# A nanobody against Immunity protein 53

The target is Immunity protein 53 from an unclassified Pelosinus, possibly a single domain of it.

Target sequence: MNVIKLLEEWYISNCEGDWEHDWNVKIQSVDMLGWLISINLVDTRVDGKEFPVYKVERSVDDWVHCKVENSIFNGSGGAGNLEEILIVFITWLVKVDKNFRKKK

Starting nanobody, numbered sequentially along the chain: DVQLVESGGGLVQAGGSLGLSCAASGTISDFNIMGWYRQAPGKQREMVATSSYGGLTFYADSAKGRFTISRDNAKNTVYLQMNSLKPEDTAVYYCNYERIYDDASVEDYWGQGTQVTVSS

A model of the two together, with the target as the first chain:
């Protein structure tokens, strides 16, 4: 599974032709050995869709928190959890974005 | 290439509880969503609760606060604990397995269904 490729594909599929939306995907490392991811959902197909708050804490260094507030997906996690944050986001897209979800 | 074995249905009085289970076997992947849908006579099949492999869960509004979905990934099994049952919960409950492929395409597998009947 290449979550980066899937994120690229989802981003491209939300383009609306003549007008560019101000799309932001931000991935940041933080001083305390962790990751912050913010994804602007405004005017995407998933804006307004329910995101169930996701909290997993396995240890002080191994954790993931994800939520959607004010049309922004906010994911955070430990240093080894970057891919897991993206997996959570992509799994949510498969569930709620009919145009991203394809029948095999 | 995924087989689902459901159990736990039956007859219960209003206010009672039932647990459902569904074990998946065959070609299992870590990128899946399992869950429970239900269909009452004369109604469309509706989502009740789902859980991704990593534990991202969804509940229908009618299930929130009363039903709890959980999974045991080592056994590829999903559970639905149903509490405070109402006659409106009477339906055939179907286990669903959504296999998610590398291109985000999905393939659905369905169980045979188990009857849940809630008497007043």
């Amino acid at each position: 599974m290449n979550v980066i490729k899937l994120l690229e594909e989802w981003y491209i599929s939300n383009c609306e032709g003549d007008w560019e939306h101000d799309w932001n995907v931000k991935i940041q490392s933080v001083d305390m050995l962790g990751w912050l991811i913010s994804i602007n959902l405004v005017d995407t197909r998933v804006d307004g869709k329910e995101f169930p708050v996701y909290k997993v804490e396995r240890s002080v260094d191994d954790w993931v928190h994800c939520k959607v507030e004010n049309s922004i997906f906010n994911g955070s996690g430990g240093a080894g959890n970057l891919e897991e944050i993206l997996i959570v986001f992509i799994t949510w897209l498969v569930k709620v974005d009919k145009n991203f979800r394809k029948k095999k | 290439d995924v087989q689902l074995v459901e159990s736990g249905g039956g007859l219960v009085q209003a206010g009672g509880s039932l647990g459902l289970s569904c074990a998946a076997s065959g070609t299992i992947s870590d990128f899946n969503i399992m869950g429970w849908y239900r269909q009452a006579p004369g109604k469309q099949r509706e989502m009740v609760a789902t859980s991704s492999y990593g534990g991202l869960t969804f509940y229908a509004d009618s299930a929130k606060g009363r039903f709890t979905i959980s999974r045991d990934n080592a056994k590829n099994t999903v559970y639905l604990q149903m509490n405070s049952l109402k006659p409106e919960d009477t339906a055939v409950y179907y286990c669903n397995y959504e296999r998610i492929y590398d291109d985000a395409s999905v393939e659905d597998y369905w169980g045979q269904g188990t009857q849940v009947t809630v008497s007043s």

All structures and binding effects described here are computed, not measured.

## The CDR3 tip and the CDR2 face

The first trial is A104L, at a CDR3 alanine that rests against target F100. In simulations of the complex, the variant is predicted to bind far less favorably than the running best, here the starting design. The leucine additionally reaches target L6, but the salt bridge from binder D108 to target R101 disappears. Extra bulk probably pushes the loop out of place.

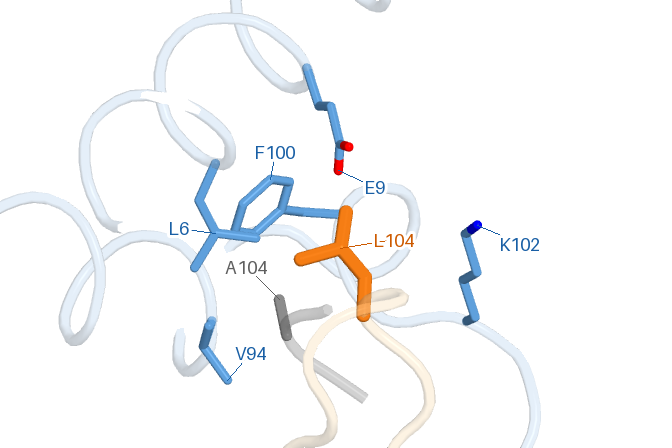
A104L near target L6, V94 and F100, with the old side chain gray, the new one orange and target residues blue. Here and below, any dashes link polar atoms that lie close in one sampled model; only those that persist from model to model count as bonds in the text.

Next come F31V in CDR1 with L56Q and F58W in CDR2. Binder F31 touches target M1, I87 and I90; L56 touches F51, P52, Y54, T91 and W92; and F58 touches P52, W92, K95 and V96. The combination is expected to improve binding, and it becomes the running best. The valine keeps only M1, the tryptophan lies against P52 and K95, and the glutamine hydrogen-bonds to the P52 backbone. Elsewhere, binder T50 bonds to target K95 and binder D102 engages target M1 and N2. These polar links may outweigh the lost packing, though no single mutation can be credited.

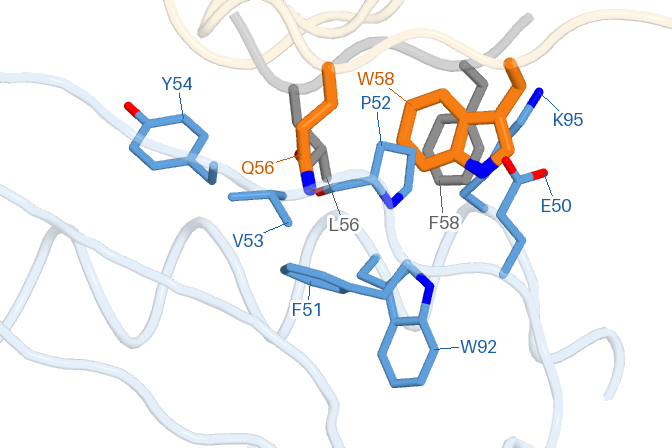
L56Q and F58W beside target P52, Y54, W92 and K95.

G54Y replaces a CDR2 glycine that only grazes target Y54 and V56. Against the running best, it is predicted to make a poorer binder. The new ring meets target Y54 and I87, so added contact does not explain the result. The loop may need glycine's backbone freedom.

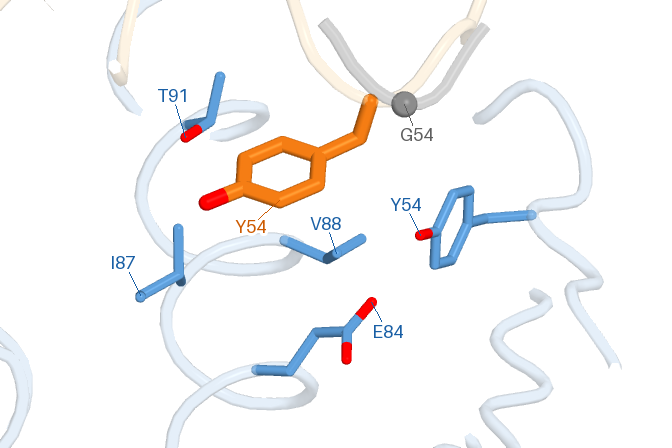
G54Y with target Y54, E84 and I87.

## CDR3 and the target's two ends

Y101W, D102F and S105T alter CDR3 together. Binder Y101 leans on target K104, and S105 on K102 and K104. Binder D102 touches M1, hydrogen-bonds to its backbone and pairs backbone to backbone with N2. For this variant, predicted affinity declines sharply. The complex has no reliable modelled arrangement, so new contacts are unknown; removing the aspartate's hydrogen bond is one possible cause.

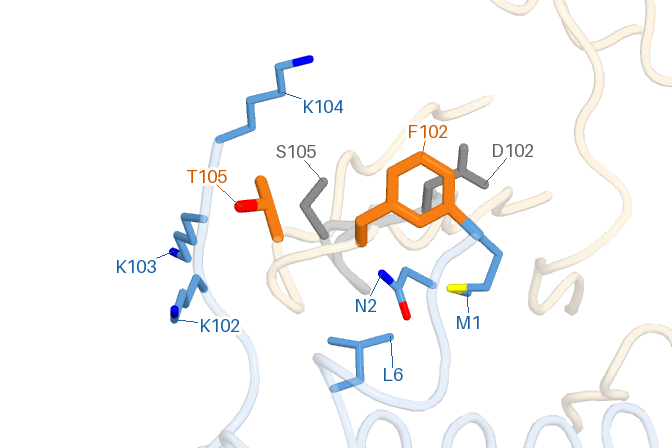
D102F and S105T with target M1, N2, K102 and K104.

Y101W is then tried alone, changing the ring beside target K104. In simulations, it is predicted to bind about as favorably as the running best and is not kept. Tryptophan makes the same contact, suggesting that either ring can support the lysine's hydrocarbon stem and that the previous loss involves the other mutations.

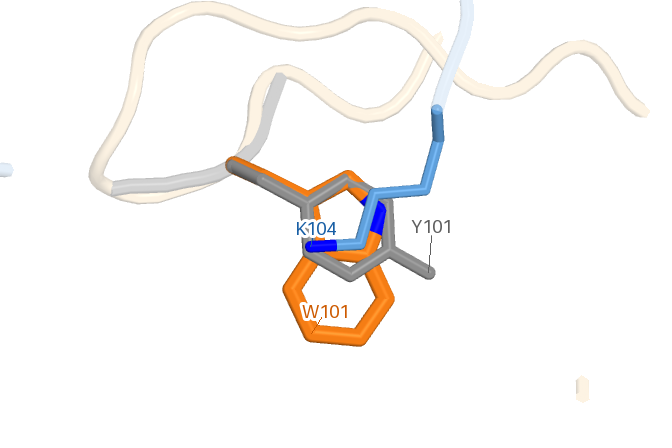
Y101W next to target K104.

The next trial combines Q56Y, D102W and S105Q. Binder Q56 bonds to the target's P52 backbone and touches Y54, D102 holds M1 and N2, and S105 contacts K102 and K104. The set is expected to weaken binding greatly. The nanobody shifts: the tyrosine lies among target E50, P52, W92, K95 and V96, the tryptophan meets K5, and the glutamine retains only K104. Losing polar anchors in both loops may allow the slide.

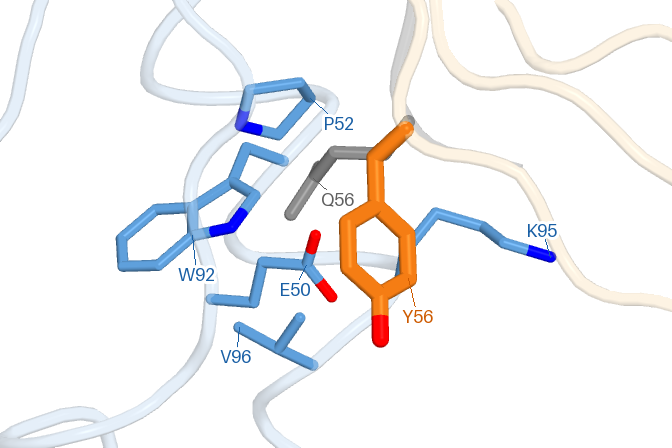
Q56Y with target P52, W92, K95 and V96, the old binder laid onto the new pose.

I100V, D102G and D108Y act on binder residues that respectively touch target M1 and V94, hold M1 and N2, and form a salt bridge with R101. Against the running best, they are predicted to make a much poorer binder. Its placement is uncertain. Removing two carboxylates with target partners is a plausible cost.

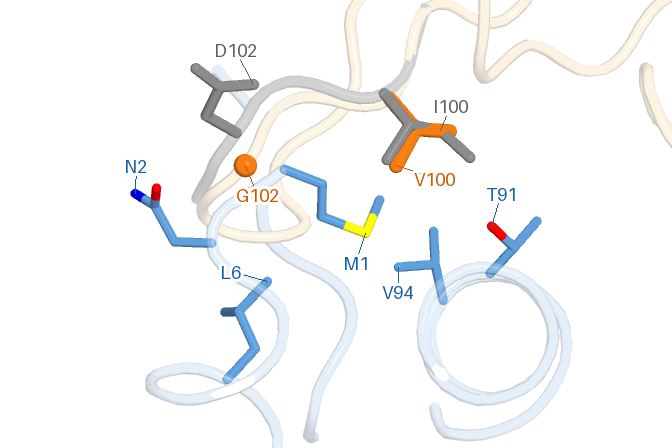
D102G and I100V near target M1, N2 and V94, the variant laid onto the earlier design's pose.

## The target's P52 loop and the CDR3 contacts

V31I, Q56Y and A104G change the binder's contact with target M1, its hydrogen bond to P52 and its packing against L6 and F100. Computed affinity declines steeply for this variant. No dependable pose emerges, leaving the responsible mutation unidentified.

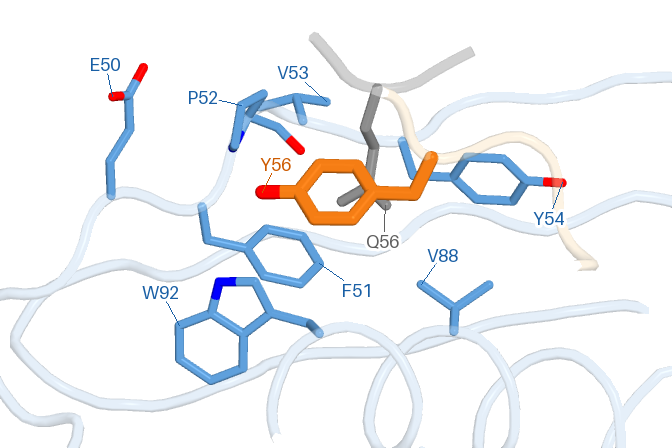
Q56Y among target F51, P52, Y54 and W92.

Q56F, W58F and A104G follow. Binder Q56 and W58 both sit against target P52, with W58 also on K95, while A104 meets L6 and F100. As modelled in complex with the target, the variant binds far less favorably than the running best. Its geometry is again unresolved. Neither phenylalanine side chain can donate a hydrogen bond, which may matter beside exposed target backbone.

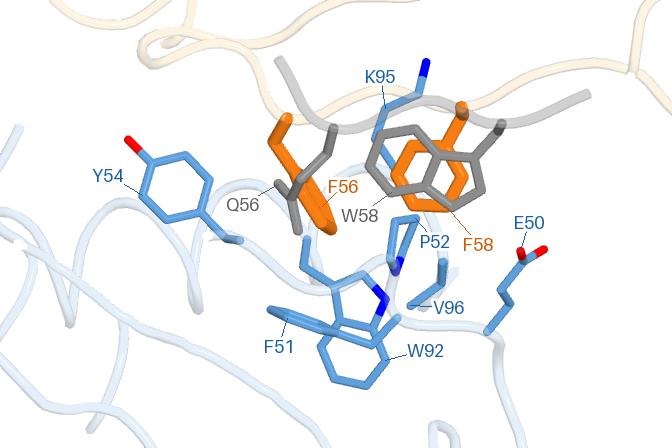
Q56F and W58F around target P52, W92 and K95.

A104S, S105Y and V106I cover consecutive CDR3 positions. Binder A104 contacts target L6 and F100, S105 contacts K102 and K104, and V106 touches R101 while pairing with the K102 and K104 backbone. The mutations are expected to weaken binding substantially. The new serine bonds to target E9, the tyrosine keeps both lysines, and the isoleucine adds V94. However, binder D102 loses its backbone bond to N2, and D103 its bond to K102, suggesting a distorted loop.

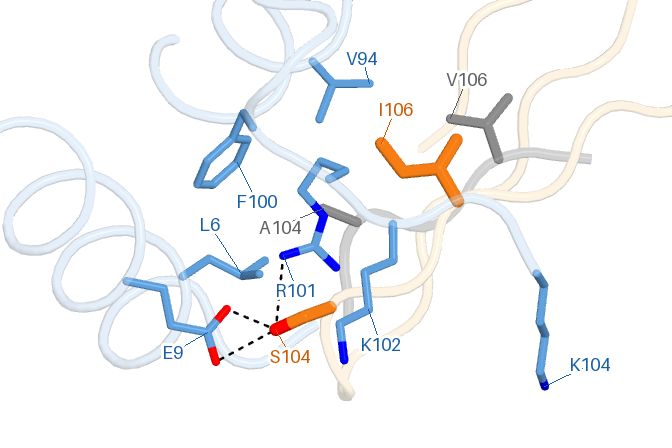
V106I and A104S with target E9, V94, R101 and K102.

T50L, D103E and S105W replace binder residues that hydrogen-bond to target K95, bond through the backbone to K102, and touch K102 and K104, respectively. Against the running best, the predicted result is a far poorer binder. Leucine touches K95 without bonding, glutamate approaches the like-charged target E9, and tryptophan spreads along K102 to K104. Binder D102 releases M1 and N2. Repulsion and lost hydrogen bonds could both contribute.

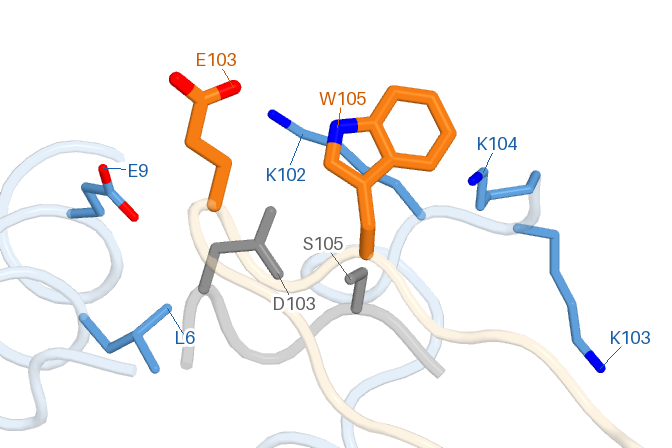
S105W and D103E near target E9 and K102 to K104.

Q56I alone changes the glutamine that touches target P52 and Y54 and bonds to the P52 backbone. Modelled affinity declines markedly. Isoleucine contacts target F51, P52 and V88 but cannot supply that bond, and binder D102 also loses its bonds to M1 and N2. Together with the leucine, tyrosine and phenylalanine results, this suggests that the site prefers an amide to hydrophobic bulk.

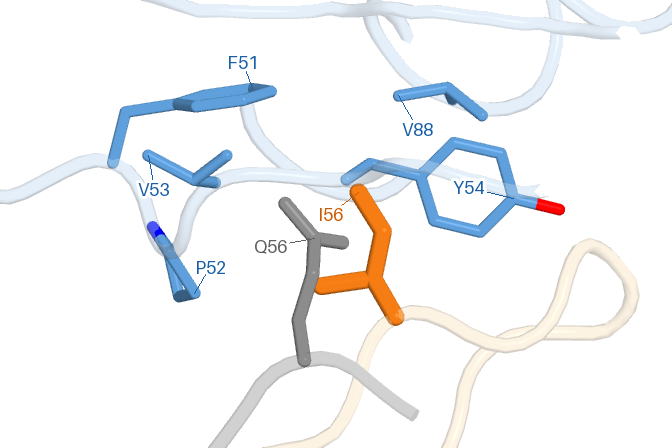
Q56I beside target F51, P52, Y54 and V88.

V31I, D102L and V106I enlarge two binder valines, on target M1 and R101, and replace the aspartate at M1 and N2. In simulations, this variant is predicted to bind much less favorably than the running best. It cannot be placed with confidence, but like the earlier D102 variants it lacks the side chain that bonds to M1.

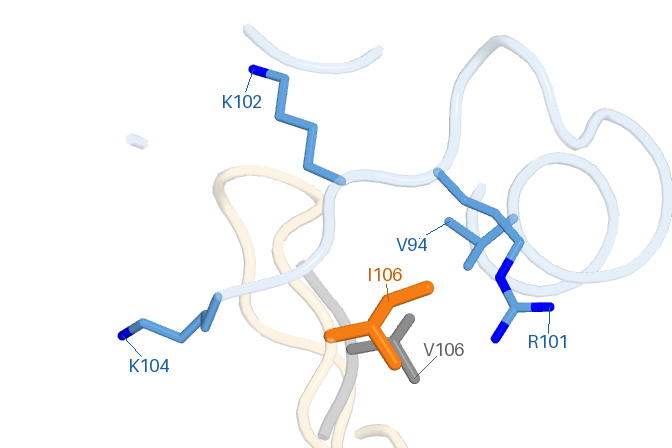
V106I with target V94, R101, K102 and K104.

## The helix around T91 and neighboring sites

Y53W changes a CDR2 tyrosine that has no lasting target contact. It is expected to improve binding and joins the running best. The tryptophan hydrogen-bonds to target Y54 and covers I87, V88 and T91 on the helix. Its larger ring probably reaches a mostly nonpolar patch that tyrosine leaves unused.

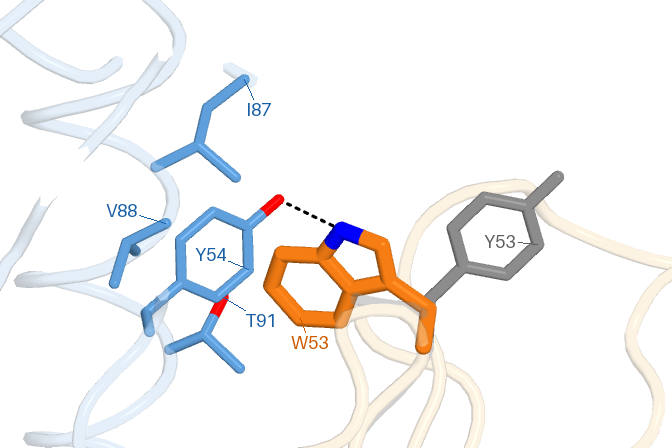
Y53W with target Y54, I87, V88 and T91.

R99K, A104G and E107D come next in CDR3. Binder R99 has no stable partner, A104 touches target L6 and F100, and E107 brushes K104. Against the running best, they are predicted to make a better binder, and all three are kept. The lysine remains unengaged, the glycine hardly meets the target, and the aspartate settles against K104. Binder W53 moves its hydrogen bond from target Y54 to T91. A less crowded loop may seat better, but the contributions cannot be separated. A104G also appears in two earlier losing sets, so it is no guarantee of improvement.

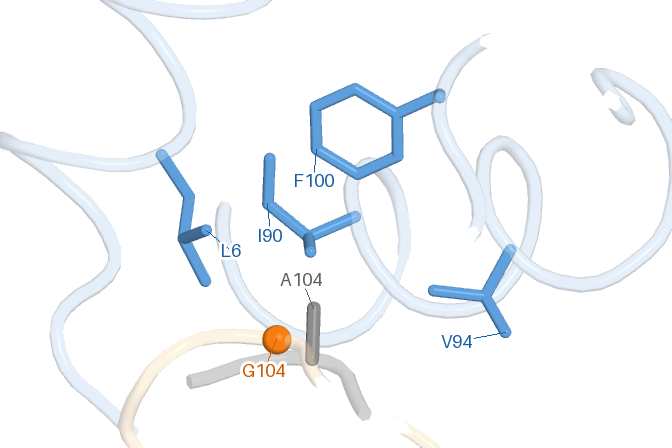
A104G near target L6, I90, V94 and F100.

I33M, D102T and D108L alter the CDR1 residue on target T91 and K95, the aspartate at M1 and N2, and the salt bridge to R101. Predicted affinity declines heavily. No trustworthy arrangement is found; as before, losing both aspartates is a possible reason.

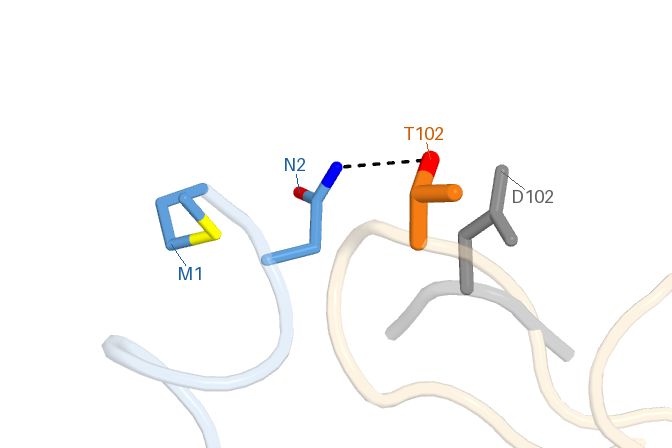
D102T beside target M1 and N2.

Y101D puts a charge in place of the binder ring lying on target K104. In simulations, it is predicted to bind less favorably than the running best. The aspartate forms a salt bridge with K104, but binder V106 loses its backbone bond to that residue. Since tryptophan is tolerated here, an aromatic surface seems more useful than an exposed charge pair.

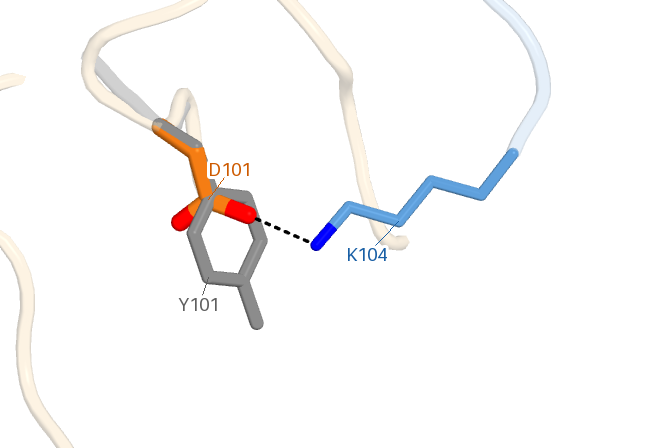
Y101D next to target K104.

V31W, G104F and D108S change the binder valine on target M1 and I87, the glycine near L6, and the aspartate paired with R101. They are expected to weaken binding severely. The tryptophan keeps only I87, the serine has no steady partner, and the phenylalanine inserts among target V3, L6, I87 and I90. Binder W53 loses V88 and its bond to T91. Bulk at position 104 may again displace the binder, compounded by the missing salt bridge.

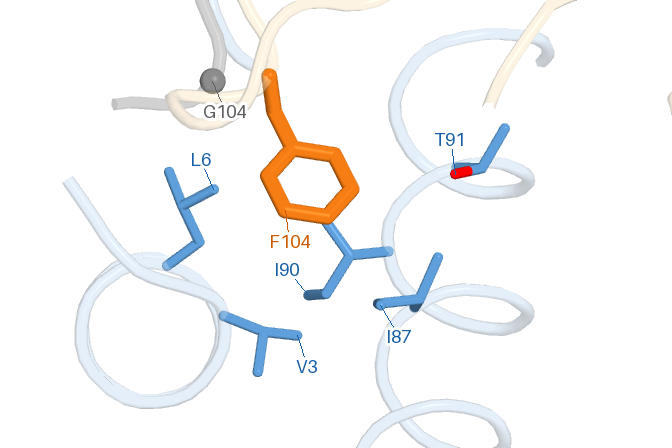
G104F among target V3, L6, I87 and I90.

G54R revisits the binder glycine that skims target Y54. Against the running best, it is predicted to make a poorer binder. Arginine forms a salt bridge with target E84 and touches I87, but also nears the positive target R58, while binder T50 loses its bond to K95 and W53 leaves V88. With tyrosine also unfavorable, this position probably suits glycine's small size or flexibility.

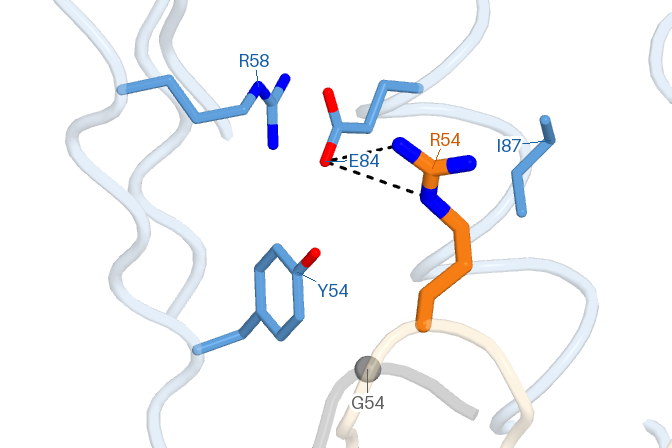
G54R with target Y54, R58, E84 and I87.

## What the target wants from a binder

The best design carries F31V, Y53W, L56Q, F58W, R99K, A104G and E107D. It has a confidently modelled interface and is predicted to bind far better than the starting nanobody.

Final sequence: DVQLVESGGGLVQAGGSLGLSCAASGTISDVNIMGWYRQAPGKQREMVATSSWGGQTWYADSAKGRFTISRDNAKNTVYLQMNSLKPEDTAVYYCNYEKIYDDGSVDDYWGQGTQVTVSS

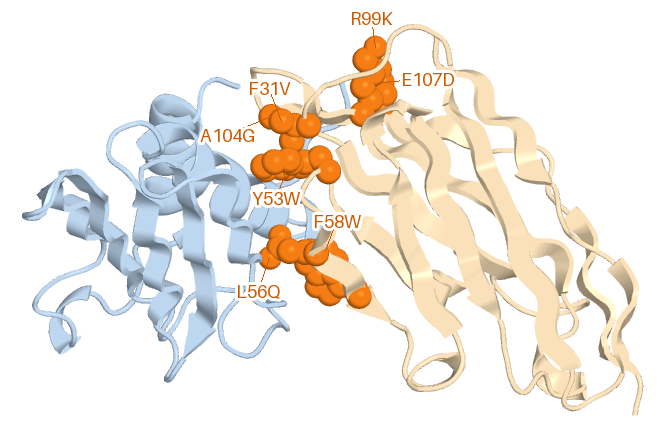
The final complex, with the target pale blue, the binder pale orange and side chains that differ from the start as orange spheres.

In CDR2, the predictions favor a large aromatic at binder position 53 over target I87, V88 and T91, glycine at 54, and a glutamine at 56 that bonds to the P52 backbone. Binder T50 and W58 engage target K95, while CDR1's V31 and I33 add nonpolar contact with M1, I87, T91 and K95.

In CDR3, they favor an aromatic at 101, a very small residue at 104, and intact backbone pairing between binder V106 and the target's lysine-rich tail. Binder E98 and D108 pair with target R101, and D102 holds the target's N-terminus. Every replacement of D102 or D108 accompanies a large predicted loss, although neither is changed alone.

The predictions disfavor hydrophobic residues at binder position 56, bulk at 54 or 104, and new contacts or salt bridges gained at the expense of existing backbone hydrogen bonds.